Reading a nanobody interface one mutant at a time

The target is a PHP domain-containing protein from Bacillota, possibly a single domain of it: MKIDFHTHGKLAKKLPFSKEYTDLLFQKARKKGLDAICLTEHFNTLSFRDMYNYIYNEYEHVGDGCQTKDGLFIFFGMEVDIAEGGHTLVIGRYQDIISLNCLLDDYKQKGCFLPFDRLCELVKSYDVLFGGAHPFRQGSHIPELSLEQLNQFDFFDLNGKDLSCNQQQTEMQVSSLATYCHKPVVAGSDTHQATQYGCVMTCFENNMTTLNDLKNEIKNQKYTITIADSLTIQVEDATIQKRLLKEVYKLGGNYVALLD

The starting binder is a nanobody (VHH) of 123 residues: QLQLQESGPGLVKPSETLSLTCTVSGGSVSLEGFFWSWIRQPPGKGLEWIGHIFNLVHPYYNPSLENRVTISVDTSKNQFSLKLSSVTAADTAVYYCAREGYTFHGEDLFDYRGQGTLVTVSS

Here is the predicted structure of the unmutated complex.
């Protein structure tokens, strides 16, 4: 099962939710050879719960997630900012992700993010996977957390955007933090525009549709990480296309129609 | 390109403290996610790992030496240092500073290493 652990369902945080764009992203993820994604949208994205409610009601429920007609499996999650600086990943069942997102409503603005210890206490009261997202990206203070704090993570995110900037350094930094904490590493593309899908993948021998199976496979590290030879080109193309599509939107155009 | 250079006295008297400094150039000792390490090679013997410091604040030392070893970082000078107390003739070795990290296969790798400096413990 080829999984991307870090994906978004919208082009950008402040754009309105588009059902058509989200559906197109999932179709293209499958065409890029992904079997599953973790949908880890920004917890403070515009219309977060409307988007997740659409997905939950539109697609077939399988195990602890949803499946598209093309066979793409979707684990629910979110990306949550911390006051210290940096991002975390929360992967869980739909109802738990929605409940957590609601409880975080007062902490969605810059300057109001929860401190790590408070966020960790809240999310750990639910049955979730908790990850350190792109921990060495500029502005992240996740590596500066204490060992006791870092041990609250279930995994660290090896991120396609960071890899595209300096692959060898990023690989060593993330692997070294994970080794220091005795935690597994998984790969996520950080996709907002579909040409980025497939730049990195976490490849499991087994297929998983439940949160418990996913937890066990990550804990036992029975997977490999693949980094595409086209990584840099894919991330550059996605970045340029995202920028251009945002400009089409600002000019009043239908940016989704350009992508079919 | 990152470069590491050891400096310090080449001769140390028994019972005194061995003190070495590693100067980092072409990069920053403040770069997170790496181990800043000391290793040594006694004459006619294999390499011995002394210890490291991770993210400026997380030291870990070889258990056989841990009571005598201190590794510290000076970010203002872009340096890290080794102090080895109560030396004997058994501490005579070539001392190396290195940057250490782990691959995805869990292999411990020294991706940059200094040229080494001989320290002799003698009266």
């Amino acid at each position: 099962m080829k999984i991307d652990f870090h994906t978004h369902g919208k082009l950008a945080k402040k754009l309105p939710f588009s059902k058509e764009y989200t559906d197109l992203l999932f179709q293209k993820a499958r065409k890029k050879g992904l079997d599953a994604i973790c949908l880890t949208e920004h917890f403070n994205t515009l219309s977060f719960r409307d988007m997740y409610n659409y997905i939950y009601n539109e697609y077939e429920h399988v195990g602890d997630g949803c499946q598209t007609k093309d066979g793409l499996f979707i684990f629910f999650g979110m990306e949550v900012d911390i006051a210290e600086g940096g991002h975390t990943l929360v992967i869980g069942r739909y109802q738990d992700i929605i409940s957590l997102n609601c409880l975080l409503d007062d902490y969605k603005q810059k300057g109001c993010f929860l401190p790590f210890d408070r966020l960790c206490e809240l999310v750990k009261s639910y049955d979730v996977l908790f990850g350190g997202a792109h921990p060495f990206r500029q502005g992240s203070h996740i590596p500066e957390l204490s060992l006791e704090q870092l041990n609250q993570f279930d995994f660290f995110d090896l991120n396609g955007k960071d890899l595209s900037c300096n692959q060898q350094q990023t690989e060593m930094q993330v692997s070294s933090l994970a080794t220091y904490c005795h935690k597994p590493v998984v790969a996520g593309s950080d996709t907002h525009q579909a040409t980025q899908y497939g730049c990195v993948m976490t490849c499991f021998e087994n297929n998983m549709t439940t949160l418990n199976d996913l937890k066990n496979e990550i804990k036992n590290q029975k997977y490999t990480i693949t980094i595409a030879d086209s990584l840099t080109i894919q991330v550059e193309d996605a970045t340029i296309q995202k920028r251009l599509l945002k400009e089409v939107y600002k000019l009043g155009g239908n940016y989704v129609a350009l992508l079919d | 390109q990152l470069q590491l250079q050891e400096s310090g006295p080449g001769l140390v008297k028994p019972s005194e403290t061995l003190s070495l400094t590693c100067t980092v150039s072409g990069g920053s000792v403040s770069l997170e996610g790496f181990f800043w390490s000391w290793i040594r090679q006694p004459p006619g013997k294999g390499l011995e790992w002394i210890g490291h410091i991770f993210n400026l604040v997380h030291p870990y030392y070889n258990p056989s030496l841990e009571n005598r070893v201190t590794i510290s970082v000076d970010t203002s000078k872009n340096q890290f240092s080794l102090k080895l107390s109560s030396v004997t003739a058994a501490d005579t070795a070539v001392y190396y500073c290195a940057r250490e990290g782990y691959t995805f296969h869990g292999e411990d790798l020294f991706d940059y290493r200094g040229q080494g400096t001989l320290v002799t413990v003698s009266s």

Numbering runs sequentially along each chain, with no antibody scheme. Nothing here has been measured at the bench: structures and effects on binding alike are computed predictions.

The site centres on the target helix from Q169 to Y180, together with nearby F136, P143, E144 and L158. From the binder's CDR1, E32 lies against target F136 and E144, and F34 covers Q169, M172 and Q173. From CDR2, F54 and H58 meet target Y180. From CDR3, Y102 and F104 flank target S175. Each mutant of the binder is compared with the baseline, the best design so far.

What does L to H at position 31 do? The predicted effect is negative. In CDR1, L31 only grazes target Q169 and Q173, yet with histidine the binder has no reliable placement. Such light contacts do not explain the loss.

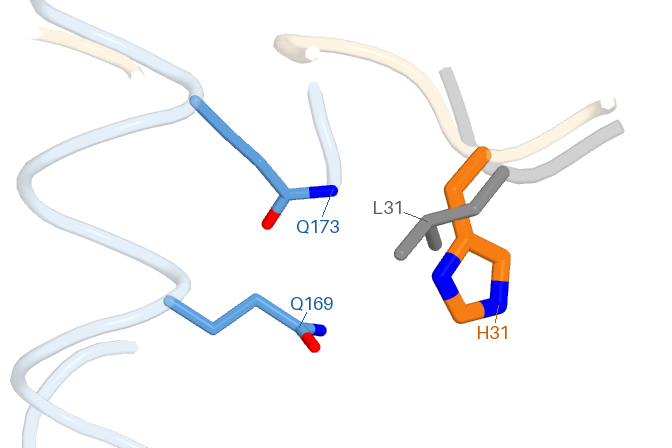
L to H at position 31 is overlaid on the baseline pose, with the old side chain gray, the new one orange, and target Q169 and Q173 blue. Each close-up shows one of several predicted models, with close polar atoms joined by dashes; the discussion ignores those that don't recur across predictions.

How about G to E at position 101, in CDR3? It is predicted to impair binding. The glycine brushes target M172 and S176, and the glutamate mutant finds no convincing pose. A charge may be a poor neighbour for the greasy methionine.

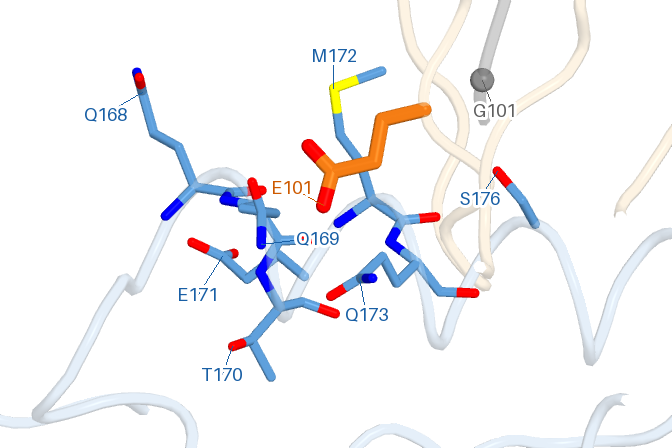
G to E at position 101 is overlaid on the baseline pose near target M172 and S176.

Suppose we combine L to T at position 31 with F to Q at position 35? The pair is predicted to be harmful. Binder F35 rests against target S176 while L31 skims Q169 and Q173, and with both made polar the pose becomes uncertain. Lost hydrophobic surface in CDR1 could be the cause, but neither mutation can be singled out.

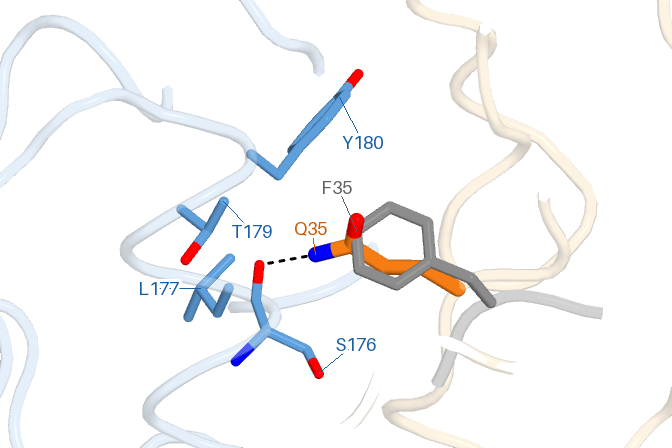
F to Q at position 35 is shown with target S176, L177, T179 and Y180.

What follows from L to F at position 109 plus D to M at position 111? Predicted binding suffers. Both CDR3 residues lie by target M172, L109 marginally and D111 in firmer contact. The replacements might seem good company for methionine, but the mutant cannot be placed with confidence, and the contacts do not say why.

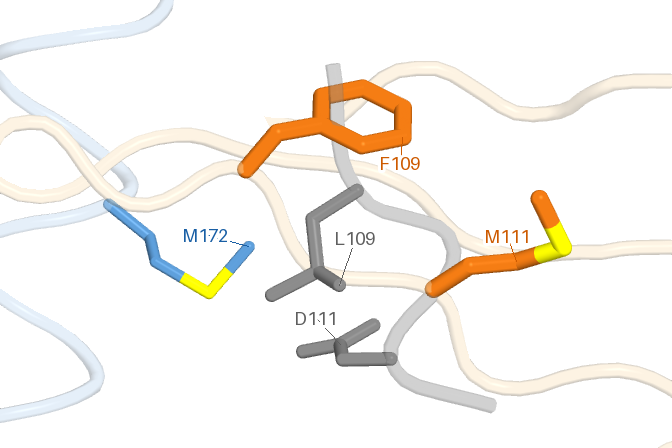
L to F at position 109 and D to M at position 111 are overlaid on the baseline pose beside target M172.

And F to T at position 104? Here the predicted effect is negative. This CDR3 ring spans L158 on a target strand and E171 and S175 on the helix. Threonine is probably too short to bridge them, and no dependable pose emerges.

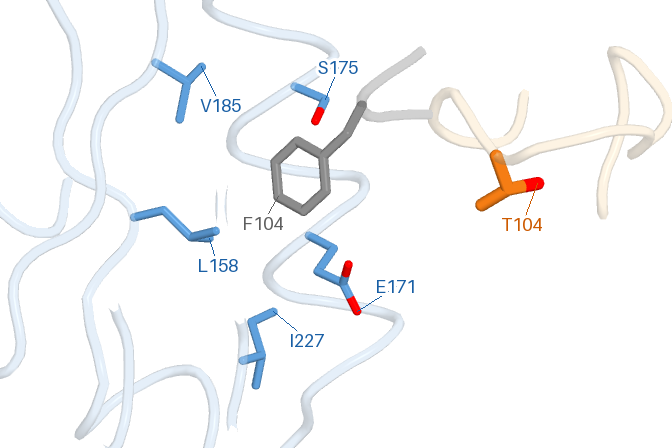
F to T at position 104 is overlaid on the baseline pose near target L158, E171 and S175.

How does G to R at position 101 fare? It is predicted to be harmful. Glycine's faint contact with target M172 and S176 gives way to an unsettled complex. Charges of both signs have now lost here, which suggests that this spot dislikes charge in general.

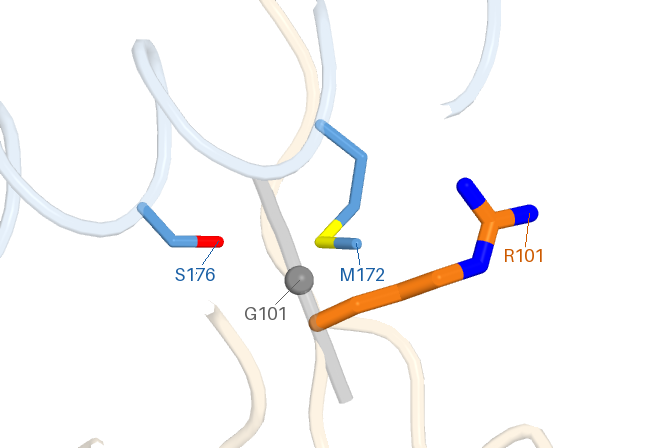
G to R at position 101 is shown with target M172 and S176.

What about F to Y at position 104? This is predicted to impair binding. Only a hydroxyl is added to the ring that lies against target L158, E171 and S175, yet the mutant has no trustworthy pose. The hydroxyl may lack room or a hydrogen-bond partner.

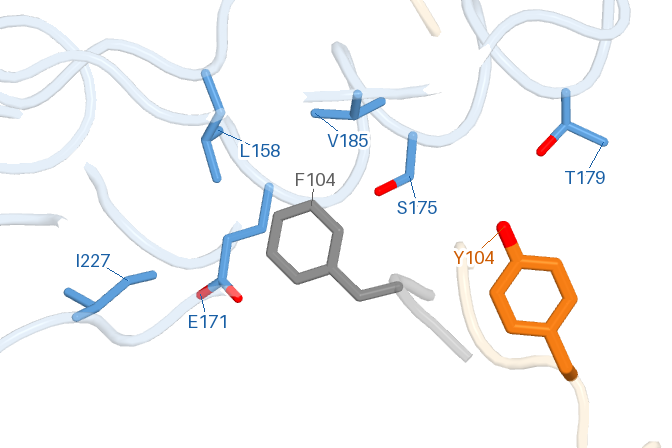
F to Y at position 104 is overlaid on the baseline pose near target L158, E171, S175 and V185.

Where does G to Q at position 33 lead? To a negative predicted effect. This CDR1 glycine sits just within reach of target F136, M172, Q173 and S176, and glutamine leaves the placement in doubt. A long side chain may crowd that space or alter the loop's shape.

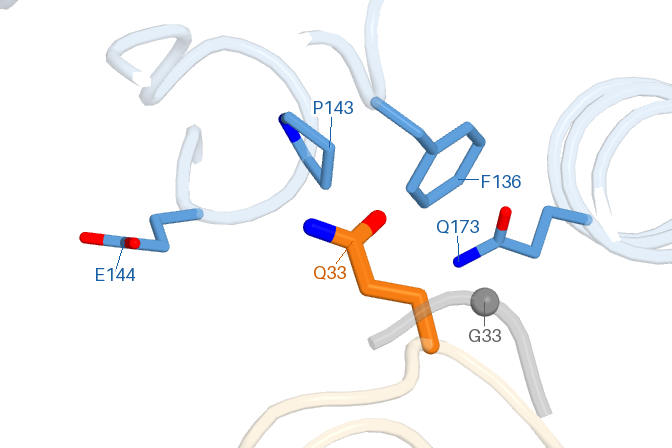
G to Q at position 33 is overlaid on the baseline pose near target F136, P143, E144 and Q173.

What would you expect from N to Y at position 55? The mutation is predicted to be harmful. In CDR2, N55 hydrogen-bonds to the backbone of target P143, whereas the mutant lacks a well-defined pose. Tyrosine's polar tip lies much farther out and probably cannot make the same bond.

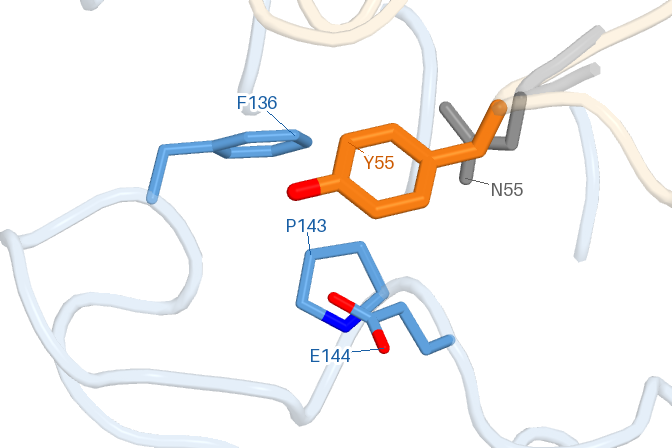
N to Y at position 55 is shown with target F136, P143 and E144.

Does T to F at position 103 make a difference? It does, and the predicted effect is negative. In CDR3, T103 makes only glancing contact with target S175, and phenylalanine yields no secure pose. Perhaps a bulky ring disturbs the loop between binder Y102 and F104.

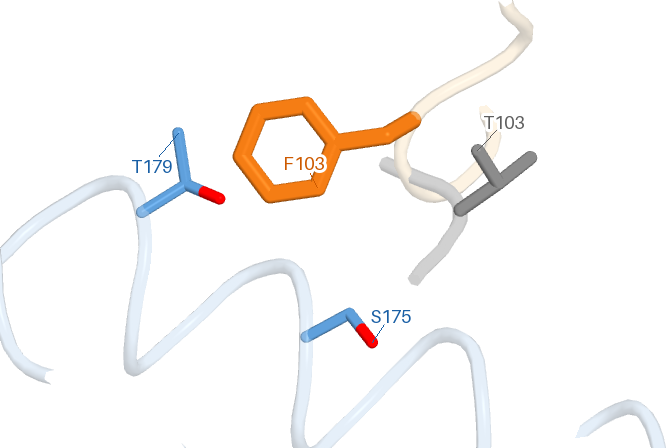
T to F at position 103 is overlaid on the baseline pose beside target S175 and T179.

What happens with F to V at position 54? It is predicted to impair binding. The CDR2 ring lies across target S176, L177 and Y180. Valine likely cannot fill that space, and the mutant's position on the target is uncertain.

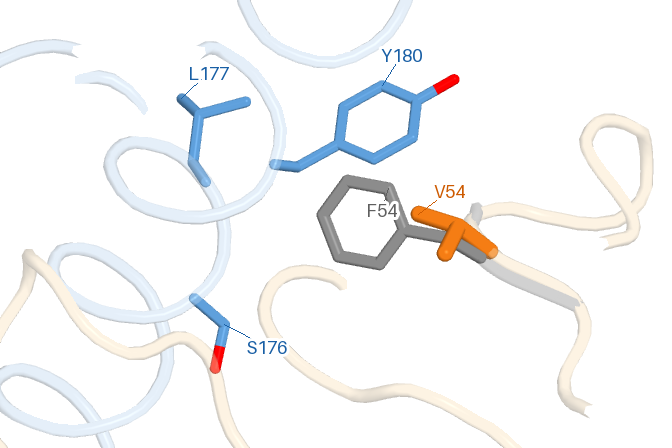
F to V at position 54 is overlaid on the baseline pose near target S176, L177 and Y180.

And F to L at position 54 together with T to I at position 103? The combination is predicted to be harmful. It removes the ring next to target Y180 and the hydroxyl near S175, leaving no reliable pose. Added or retained greasiness seems insufficient, though either mutation could be responsible.

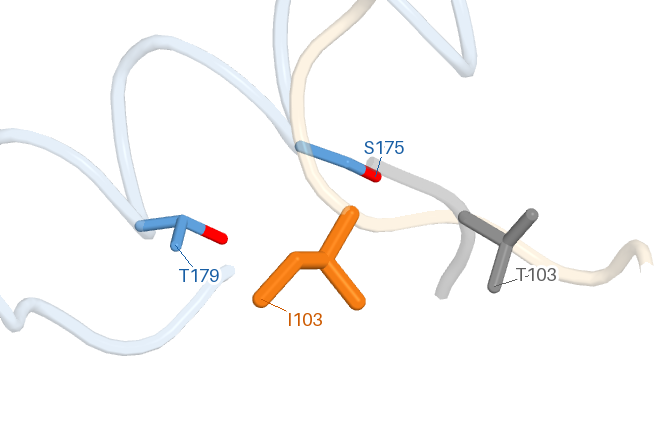
T to I at position 103 is overlaid on the baseline pose beside target S175 and T179.

What does G to Y at position 101 do? It is predicted to improve binding greatly, and this mutant becomes the baseline. Tyrosine presses against target M172, which glycine scarcely reaches. Binder D111 gives up its own contact with M172, while L31 settles against target Q169 and H58 gains a hydrogen bond to the backbone of target P143. Aromatic rings pair well with methionine, which may be what glutamate and arginine could not offer.

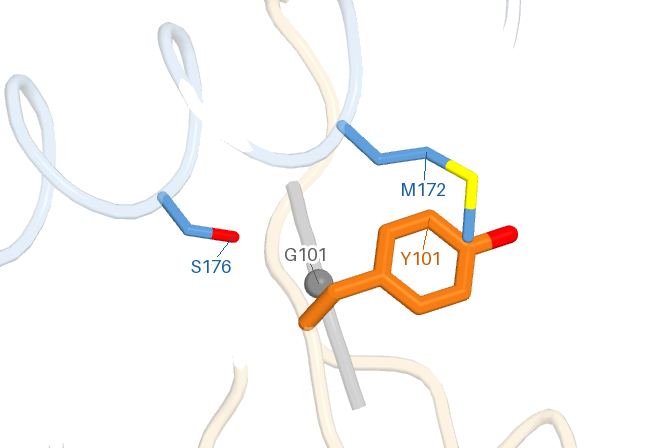
G to Y at position 101 is shown with target M172 and S176.

How does this baseline take T to D at position 103? The predicted effect is strongly negative. Threonine only brushes target S175 and T179, but aspartate leaves no credible pose. The contacts do not account for so large a loss. Since every mutant replacing T103 has lost ground, it may help shape the loop.

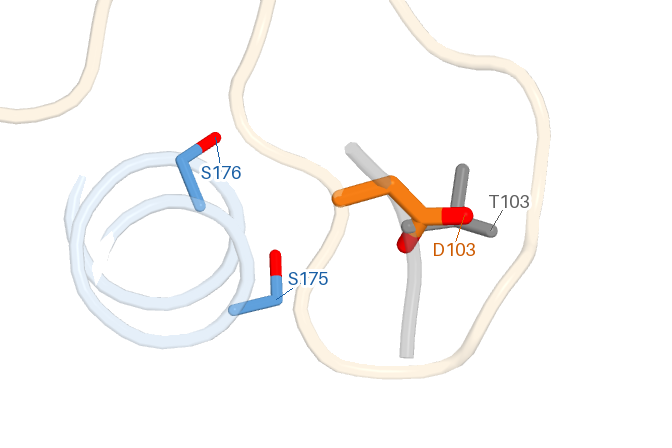
T to D at position 103 is overlaid on the baseline pose beside target S175 and S176.

What if E to L at position 32 comes with Y to D at position 60? Together they are predicted to be helpful, and both join the baseline. Binder E32 holds a negative charge close to target E144. Leucine removes that likely repulsion, keeps the contacts with F136 and E144 and the backbone hydrogen bond to Q173, and also reaches P143. In CDR2, Y60 has no consistent contact, whereas D60 touches target Y180 and hydrogen-bonds to it. Both changes make chemical sense, and their shares cannot be separated.

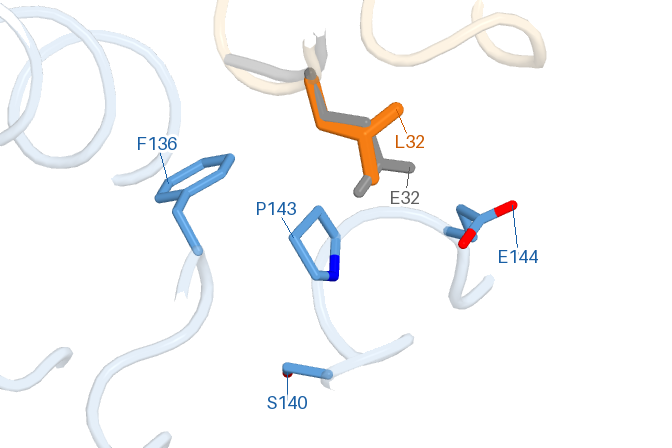
E to L at position 32 is shown with target F136, S140, P143 and E144.

What comes of Y to N at position 101? It is predicted to be very harmful. Asparagine still contacts target M172, but binder D60 loses its hydrogen bond to target Y180, and binder F104 trades target S175 and V185 for I225. Merely touching M172 appears insufficient, and the ring may help seat the whole interface.

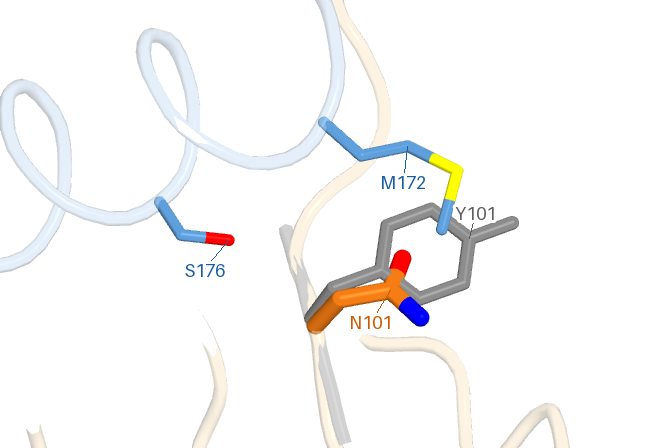
Y to N at position 101 is shown with target M172 and S176.

How about P to I at position 59? The predicted effect is positive, and the mutation is kept. Neither residue makes lasting contact with the target, so contacts offer no explanation. Removing proline's backbone constraint might let its CDR2 neighbours H58 and D60 sit more comfortably.

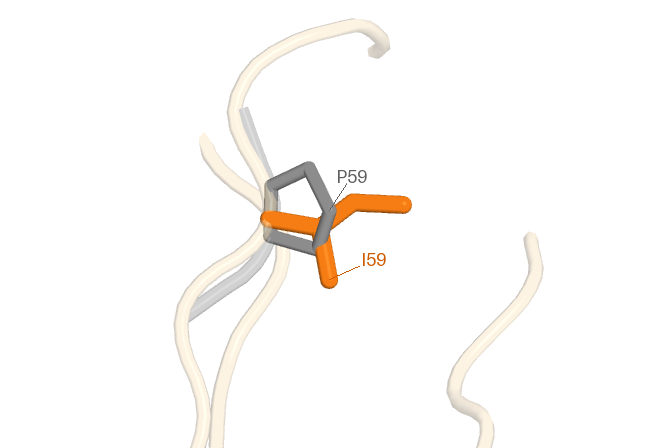
P to I at position 59 is shown with no target residue close enough to draw.

The best design of the series carries L32, I59, D60 and Y101, and is predicted to bind far better than the start, with a confidently modelled interface: QLQLQESGPGLVKPSETLSLTCTVSGGSVSLLGFFWSWIRQPPGKGLEWIGHIFNLVHIDYNPSLENRVTISVDTSKNQFSLKLSSVTAADTAVYYCAREYYTFHGEDLFDYRGQGTLVTVSS

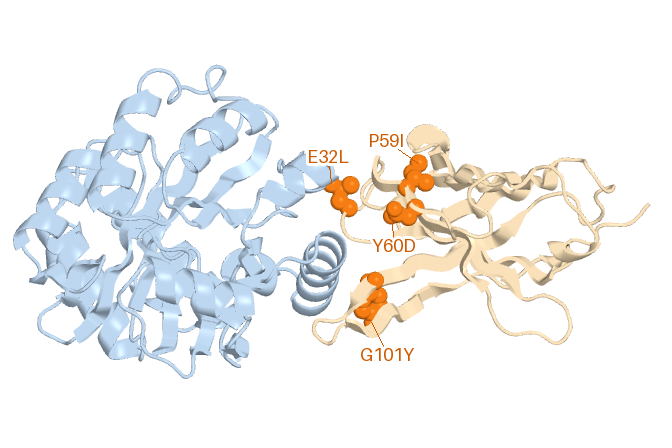
The whole final complex shows the target in pale blue, the binder in pale orange, and the side chains that differ from the start as orange spheres.

So what does this target want? Along its helix, the predictions favor aromatic binder residues: F34 and Y101 at target M172, Y102 at S176 and T179, F35 and F54 at Y180, and F104 reaching across to L158 and V185. Beside target E144 they favor uncharged L32, tested only together with D60. Around these they favor well-placed hydrogen bonds, from binder N55 and H58 to the target backbone near P143, from binder D60 to target Y180, and from the binder backbone at 32 and 102 to the helix.

The predictions also favor isoleucine over proline at binder position 59, and keeping L31, G33 and T103 despite their modest contacts. They go against a charged or small side chain at 101, shrinking F54 or F104, adding a hydroxyl to F104, and putting a bulky ring at 55 or 103.